# Fitting an antibody to holo-[acyl-carrier protein] synthase

How can a binder grip a helical surface where acidic and basic side chains lie among hydrophobic ones? It must cover nonpolar groups without leaving charges buried and unpaired. This site on holo-[acyl-carrier protein] synthase from Streptosporangiaceae poses that problem for an antibody Fv. All structures and binding effects here come from computer prediction, not measurement.

Target sequence: MKLPAVLLGVDIVAADRLATAARRGGETFDRVMGGGGPTFSVKESFIKAVGGRPPGFSWHDFQETGERPAGWAGRLLDEAAAELIASTGLDLPGRAVFTVSGASEKAALVRLPPHAGRVTGAARWGHGSGLFVSLAIVYVRRKGTQ

Starting Fv: VH: QVQLQESGPGLVKPSETLSLTCTVSGFSVKKGYWHWVRQAPGKGLEWLGVIYHGGNPEYNTPFTSRLTISVDTSKNQFSLKLSSVTAADTAVYYCARSSFLALAHWGQGTLVTVSS VL: EIVLTQSPDFQSVTPKEKVTITCRASQSVDNLLHWYQQKPDQSPKLLIKHADTLESGIPSRFSGSGSGTDFTLTINSLEAEDAATYYCQQSFSDFWTFGQGTKLEIK

Modelled complex:
Amino acid sequence: MKLPAVLLGVDIVAADRLATAARRGGETFDRVMGGGGPTFSVKESFIKAVGGRPPGFSWHDFQETGERPAGWAGRLLDEAAAELIASTGLDLPGRAVFTVSGASEKAALVRLPPHAGRVTGAARWGHGSGLFVSLAIVYVRRKGTQ
Amino acid sequence: QVQLQESGPGLVKPSETLSLTCTVSGFSVKKGYWHWVRQAPGKGLEWLGVIYHGGNPEYNTPFTSRLTISVDTSKNQFSLKLSSVTAADTAVYYCARSSFLALAHWGQGTLVTVSS
Amino acid sequence: EIVLTQSPDFQSVTPKEKVTITCRASQSVDNLLHWYQQKPDQSPKLLIKHADTLESGIPSRFSGSGSGTDFTLTINSLEAEDAATYYCQQSFSDFWTFGQGTKLEIK
Repeated sequence: MKLPAVLLGVDIVAADRLATAARRGGETFDRVMGGGGPTFSVKESFIKAVGGRPPGFSWHDFQETGERPAGWAGRLLDEAAAELIASTGLDLPGRAVFTVSGASEKAALVRLPPHAGRVTGAARWGHGSGLFVSLAIVYVRRKGTQ
Repeated sequence: QVQLQESGPGLVKPSETLSLTCTVSGFSVKKGYWHWVRQAPGKGLEWLGVIYHGGNPEYNTPFTSRLTISVDTSKNQFSLKLSSVTAADTAVYYCARSSFLALAHWGQGTLVTVSS
Repeated sequence: EIVLTQSPDFQSVTPKEKVTITCRASQSVDNLLHWYQQKPDQSPKLLIKHADTLESGIPSRFSGSGSGTDFTLTINSLEAEDAATYYCQQSFSDFWTFGQGTKLEIK
């Protein structure tokens, strides 16, 4: 099945493994992740969406915004989330939108249609049964569209 | 299989409120996006609006002041109310479900005539 | 508002012939353009989604192409049962719109 022009990523991570990483990473982990588990899992789903960590990758390539996704993107994300919820049994009530910049933006643009606009990530995430689960799409938000 | 069935009065008087219900079978109304589309006799298709369970409805611009779309999860239904109707609102009304941004499932349609 | 303009409005066609219907969007809709068939007194039926993806159960003589603003529905080797009205529809904007329709009749 061919989907609209988006990149898709999923991350599932054990909560106890995140607690261990936070202890070992200290202030650096806290600064990058801004509260640990949910943010880490969400950023991992974006990394997977853009094809992994490109040369020059930074965790700051992904910056959360207060924006909502484009209408079509939000609707697509909700439908994909419903499928993931059905297959895993885990709800995904969390929502976040990120800008994608730097090396990660370049990696995304190689695989996305050549349109002028801002590379944007939209995600849903949840926590249950000792797991964090995140689902992300990455797309070009064209100027003057939502 | 997902099945959608429209129901409601076939005749509505001018200035009154048109009220329709779509009963969903074989799928939970809590999952997915639910649409209303209409077609005046001999005319094309017109998208009215959409609702996701637990979210705010979104309405086509000409209808923002007159249209209400709502969901009743206990009955597995969603509904349309269109206030202050005129003869121009005479149409076949379809409920539909989208799948990956395309209208994949449609009801049979119900004709509503606006007449005194 | 994104306006979709179909061409032609009407076409009378001979069985077995190739039919082409176009849809032009007033601004880019990427590949979020879909095609529906509506026979008299029936509900619309999804044929093609995302510009070029055939919906399950639809005969392979139907195909779609295009992206951005210019889209085409093609029926290769038309059959009598294909007499219907065809609509394009975009889901790129928050407010979905349909083209005005193209009616195909059999000669």

HC and LC mark the antibody's heavy and light chains, and residues without a chain label belong to the target. Numbering is sequential along each chain. Each design is compared with the reference, the best design so far, which is initially the starting Fv.

## The heavy-chain loops and the target helix

Problem: What does HC Leu101Asp, in CDR-H3, do?

Solution: The design underperforms badly in silico. Leucine rests against Trp72 and Arg75, whereas the aspartate variant has no reliable placement. A possible charge pair with Arg75 apparently cannot replace nonpolar packing.

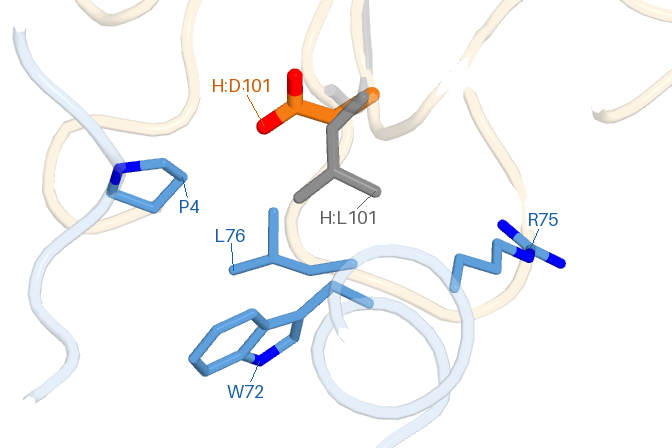
HC Leu101Asp is laid onto the reference pose, with the old side chain gray, the new one orange, and target Pro4, Trp72, Arg75 and Leu76 blue. Throughout, dashed lines are the polar contacts of just the one model drawn; the description keeps to bonds found in a majority of the models.

Problem: How does HC Gly55Arg, in CDR-H2, fare?

Solution: It is predicted to bind more tightly and becomes the reference. Glycine has no steady contact, while arginine forms a salt bridge with Asp78, which seems to outweigh repulsion from nearby Arg95 and Arg124. Elsewhere, HC Phe100 gains packing with Ala80 and LC Asn31 with Pro4, while LC Asp94 loses its hydrogen bond to the Gly71 backbone.

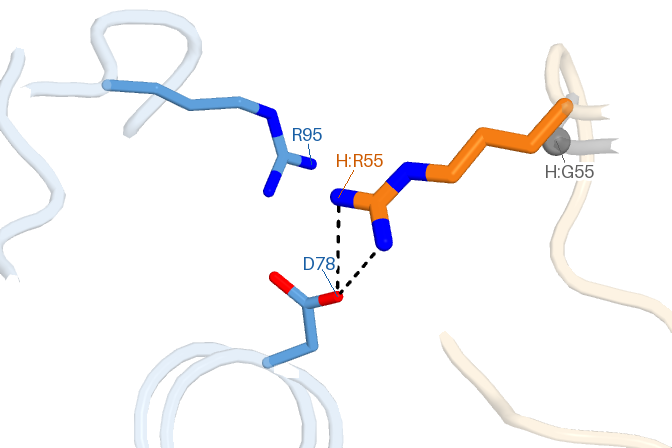
HC Gly55Arg is shown with Asp78 and Arg95.

Problem: What follows from HC Leu101Met in CDR-H3?

Solution: The modelled interface deteriorates sharply. In this reference, leucine contacts Trp72, Arg75 and Leu76, and its backbone hydrogen-bonds to Glu79. Methionine yields no dependable pose despite being hydrophobic, suggesting that leucine's branched shape matters.

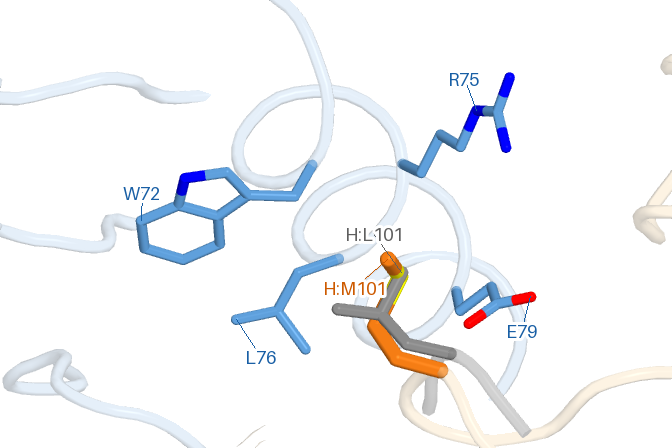
HC Leu101Met appears with Trp72, Arg75, Leu76 and Glu79.

Problem: What is the effect of HC Tyr33Glu in CDR-H1?

Solution: The predicted effect is strongly negative. Tyrosine lies against Arg75, Asp78 and Glu79 and hydrogen-bonds to Asp78. The variant cannot be placed with confidence, plausibly because it loses the ring and brings negative charge toward two carboxylates.

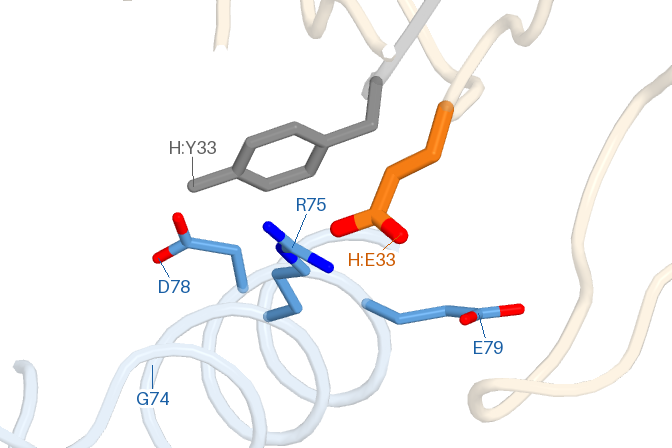
HC Tyr33Glu is drawn with Gly74, Arg75, Asp78 and Glu79.

## The light-chain loops and CDR-H3

Problem: How does LC Ser28Trp, in CDR-L1, compare?

Solution: It is predicted to be harmless but no help, and is not kept. Serine only grazes Arg142, while tryptophan lies against it. The added contact with this target loop seems to be worth little.

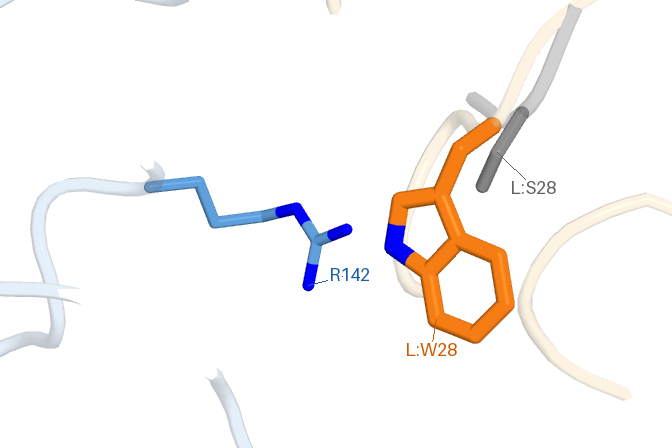
LC Ser28Trp is shown beside Arg142.

Problem: What happens with HC Leu101Arg in CDR-H3?

Solution: The design is predicted to bind far more weakly. Leucine's fit against Trp72, Arg75 and Leu76 gives way to an uncertain pose. A long cation probably suits neither the nonpolar surface nor the neighboring Arg75.

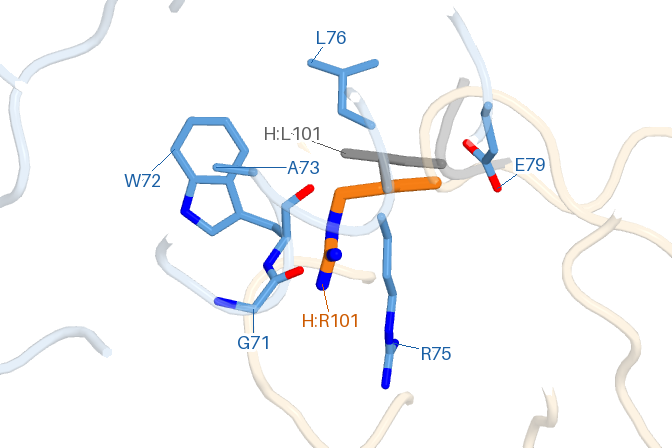
HC Leu101Arg is laid onto the reference pose near Trp72, Arg75, Leu76 and Glu79.

Problem: What does HC Ser98Tyr do in the same loop?

Solution: It is predicted to be very harmful. Serine hydrogen-bonds to Glu79, but no trustworthy complex emerges with tyrosine. Both carry a hydroxyl, so the ring's bulk is the likely obstacle.

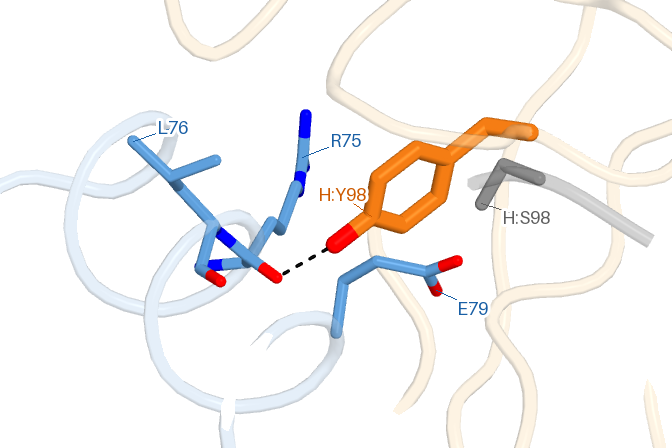
HC Ser98Tyr appears with Arg75, Leu76 and Glu79.

Problem: How does LC Ser91Ala, in CDR-L3, fare?

Solution: The predicted effect is about neutral, and the reference stays. Both side chains merely brush Trp72, so the hydroxyl appears dispensable.

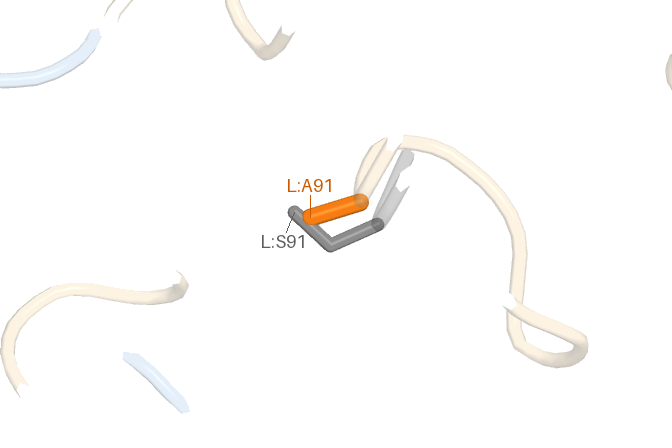
LC Ser91Ala is shown with no target residue near enough to draw.

Problem: What comes of HC Leu101Phe in CDR-H3?

Solution: It underperforms by a wide margin in silico. Leucine nestles against Trp72, Arg75 and Leu76, whereas phenylalanine leaves the pose unresolved. A larger, flat ring may not fit that space.

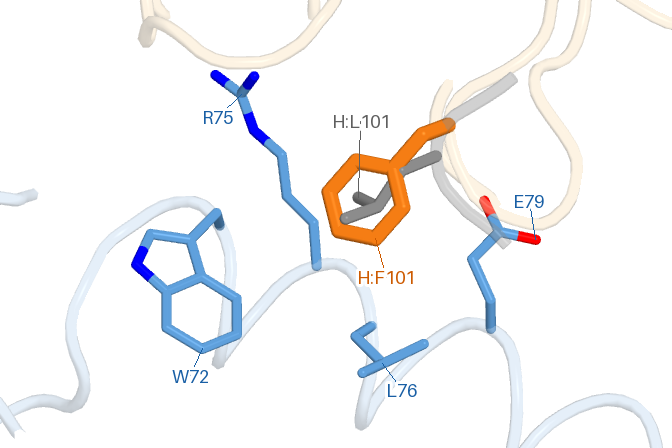
HC Leu101Phe is drawn with Trp72, Arg75, Leu76 and Glu79.

Problem: What about HC Phe100His, one position earlier?

Solution: The design is predicted to bind more weakly. Phenylalanine contacts Leu3, Leu76, Ala80 and Glu83. Histidine keeps the backbone hydrogen bond to Glu79 but packs only against Leu3, and LC Asn31 loses contact with Pro4. The smaller, more polar ring probably covers this largely nonpolar patch less well.

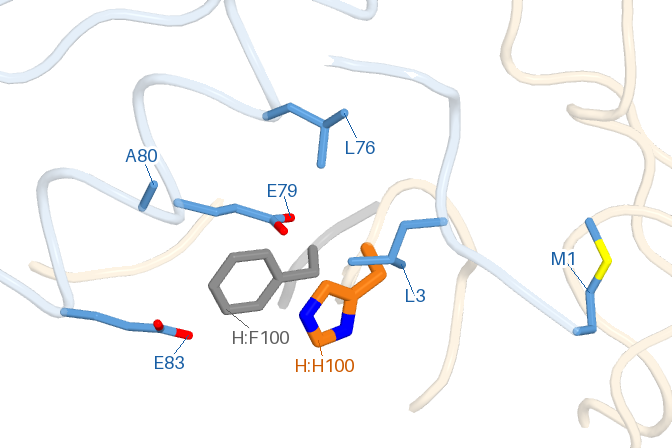
HC Phe100His appears with Met1, Leu3, Leu76, Glu79, Ala80 and Glu83.

## The edges and center of the site

Problem: What does HC Lys31Tyr, in CDR-H1, do?

Solution: The modelled interface improves greatly, and this design, which retains HC Arg55, becomes the reference. Lysine scarcely reaches Ala82 and Asp91, while tyrosine packs against both and against Ile85. HC Phe27 also settles onto Ala82 and Ala86. Aromatic cover of this nonpolar stretch of helix seems to outweigh the packing lost by HC Phe100 with Ala80 and Glu83, and by LC Asn31 with Pro4.

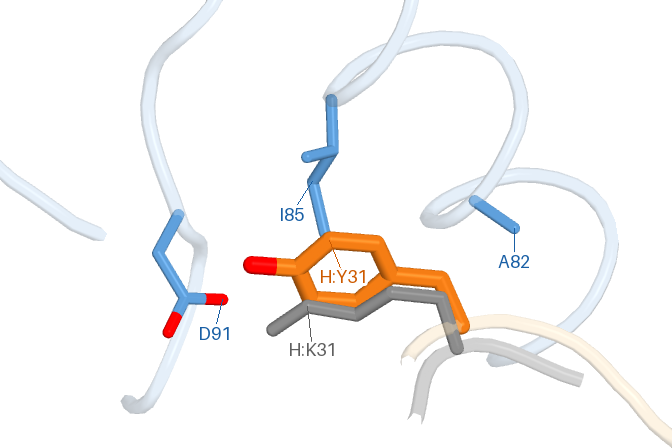
HC Lys31Tyr is shown with Ala82, Ile85 and Asp91.

Problem: How does HC Leu101Ser, in CDR-H3, compare?

Solution: Its predicted effect is strongly negative. The backbone hydrogen bond to Glu79 survives, but packing with Trp72, Arg75 and Leu76 disappears. New contacts of HC Tyr33 with Glu79 and HC Phe100 with Ala80 do not compensate, which points to the value of the leucine side chain itself.

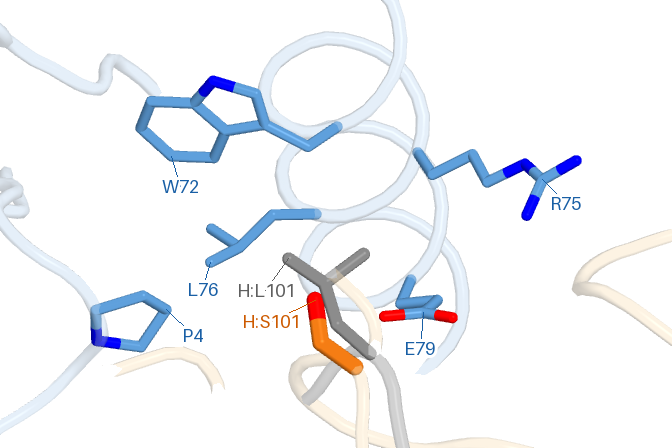
HC Leu101Ser appears with Pro4, Trp72, Arg75, Leu76 and Glu79.

Problem: What follows from LC Ser28Phe in CDR-L1?

Solution: Predicted binding is essentially unchanged, so serine stays. Phenylalanine turns a glancing contact with Arg142 into packing, as tryptophan does, again without evident benefit.

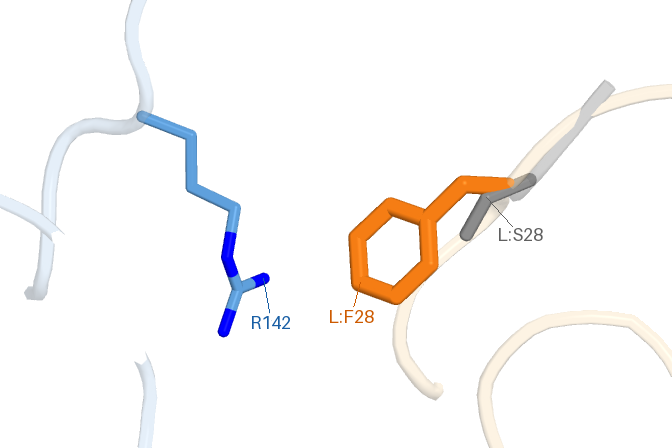
LC Ser28Phe is drawn beside Arg142.

Problem: How does HC Leu101Phe fare with HC Tyr31 now present?

Solution: It is again predicted to bind far more weakly. No reliable arrangement replaces leucine's contacts with Trp72, Arg75, Leu76 and Glu79. Better packing in CDR-H1 apparently cannot rescue a poor fit in CDR-H3.

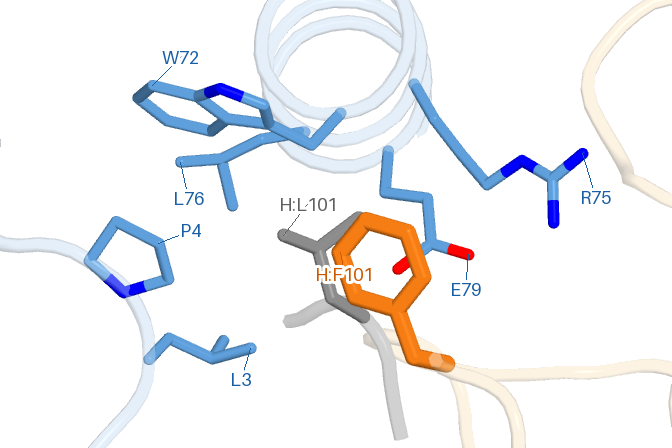
HC Leu101Phe is shown with Leu3, Pro4, Trp72, Arg75, Leu76 and Glu79.

Problem: What is the effect of HC Phe27Asn in CDR-H1?

Solution: The design underperforms in silico. Phenylalanine covers Ala82 and Ala86, whereas asparagine only skims Ala86. Alanine methyl groups offer an amide no hydrogen-bond partner, which may explain the preference for a ring.

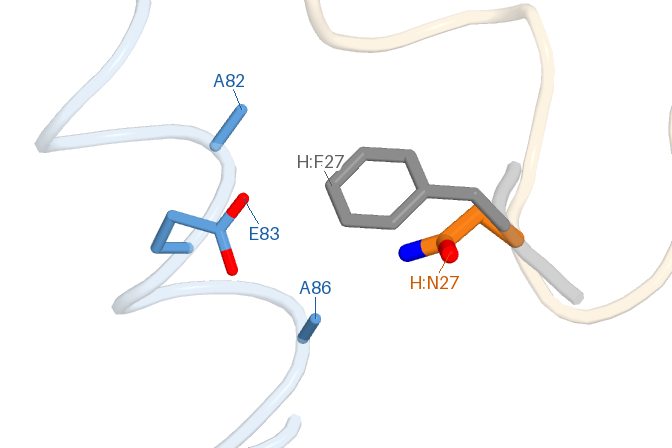
HC Phe27Asn appears with Ala82, Glu83 and Ala86.

Problem: What happens with HC Tyr33Thr in the same loop?

Solution: The modelled interface deteriorates severely. Threonine contacts Glu79 but lacks tyrosine's packing with Arg75 and Asp78 and its hydrogen bond to Asp78. HC Phe27 also loses Ala86, although HC Arg55 is no longer near the like charge of Arg124. Threonine seems too short to stand in for the ring and its hydroxyl.

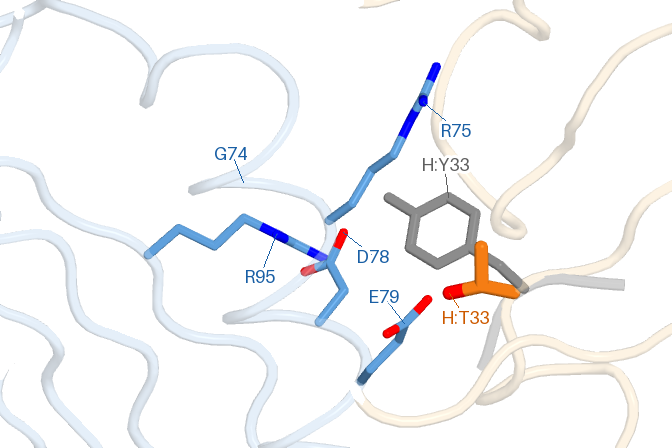
HC Tyr33Thr is drawn with Gly74, Arg75, Asp78, Glu79 and Arg95.

Problem: What does LC Ser91Phe, in CDR-L3, do?

Solution: It is predicted to be very harmful. Serine hardly meets Trp72, while phenylalanine packs against Trp72 and Arg75, and LC Asp30 gains packing with Arg142. However, the backbone of LC Asp94 loses its hydrogen bond to Arg75. The contacts alone do not explain so large a drop, but since alanine is tolerated, crowding is plausible.

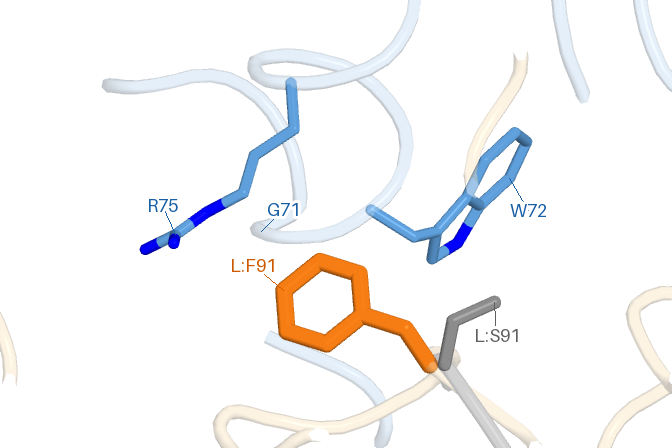
LC Ser91Phe is shown with Gly71, Trp72 and Arg75.

## The whole interface

The best design carries HC Gly55Arg and HC Lys31Tyr. It far outperforms the starting Fv in silico, and its interface is predicted with confidence.

Final Fv: VH: QVQLQESGPGLVKPSETLSLTCTVSGFSVKYGYWHWVRQAPGKGLEWLGVIYHGRNPEYNTPFTSRLTISVDTSKNQFSLKLSSVTAADTAVYYCARSSFLALAHWGQGTLVTVSS VL: EIVLTQSPDFQSVTPKEKVTITCRASQSVDNLLHWYQQKPDQSPKLLIKHADTLESGIPSRFSGSGSGTDFTLTINSLEAEDAATYYCQQSFSDFWTFGQGTKLEIK

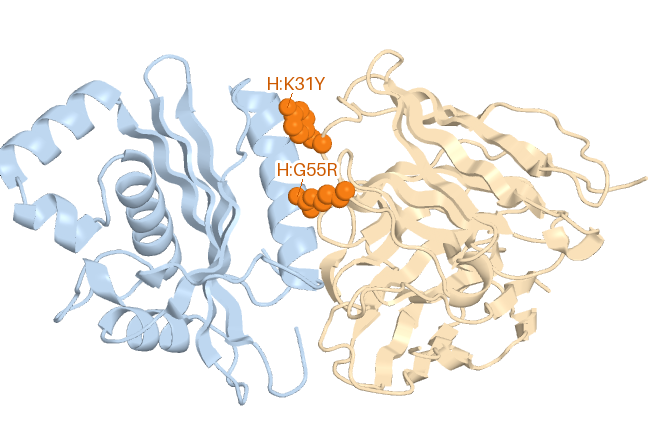
The final complex shows the target in pale blue and the binder in pale orange, with HC Lys31Tyr and HC Gly55Arg as orange spheres.

At the center, the predictions favor a close match of shape. HC Leu101 fits Trp72, Arg75 and Leu76, HC Tyr33 offers Asp78 a ring and a hydroxyl, and the small HC Ser98 hydrogen-bonds to Glu79. Phenylalanine is preferred to histidine at HC 100, although its only steady contact in the final model is through the backbone.

Farther along the helix, they favor aromatic side chains at HC 27 and HC 31 over Ala82, Ile85 and Ala86, while arginine at HC 55 pairs with Asp78. The final model has other salt bridges that no substitution tests: HC Glu58 with Arg75, HC Arg97 with Glu83, LC Asp30 with Arg142, and LC Asp52 with Lys2.

The predictions argue against replacing HC Leu101, even with methionine or phenylalanine, against removing the rings at HC 27 or HC 33, and against adding bulk at HC 98 or LC 91. An added ring is predicted to help on the nonpolar surface facing HC 31 but to gain nothing at LC 28, so where a new contact falls seems to matter more than simply making one.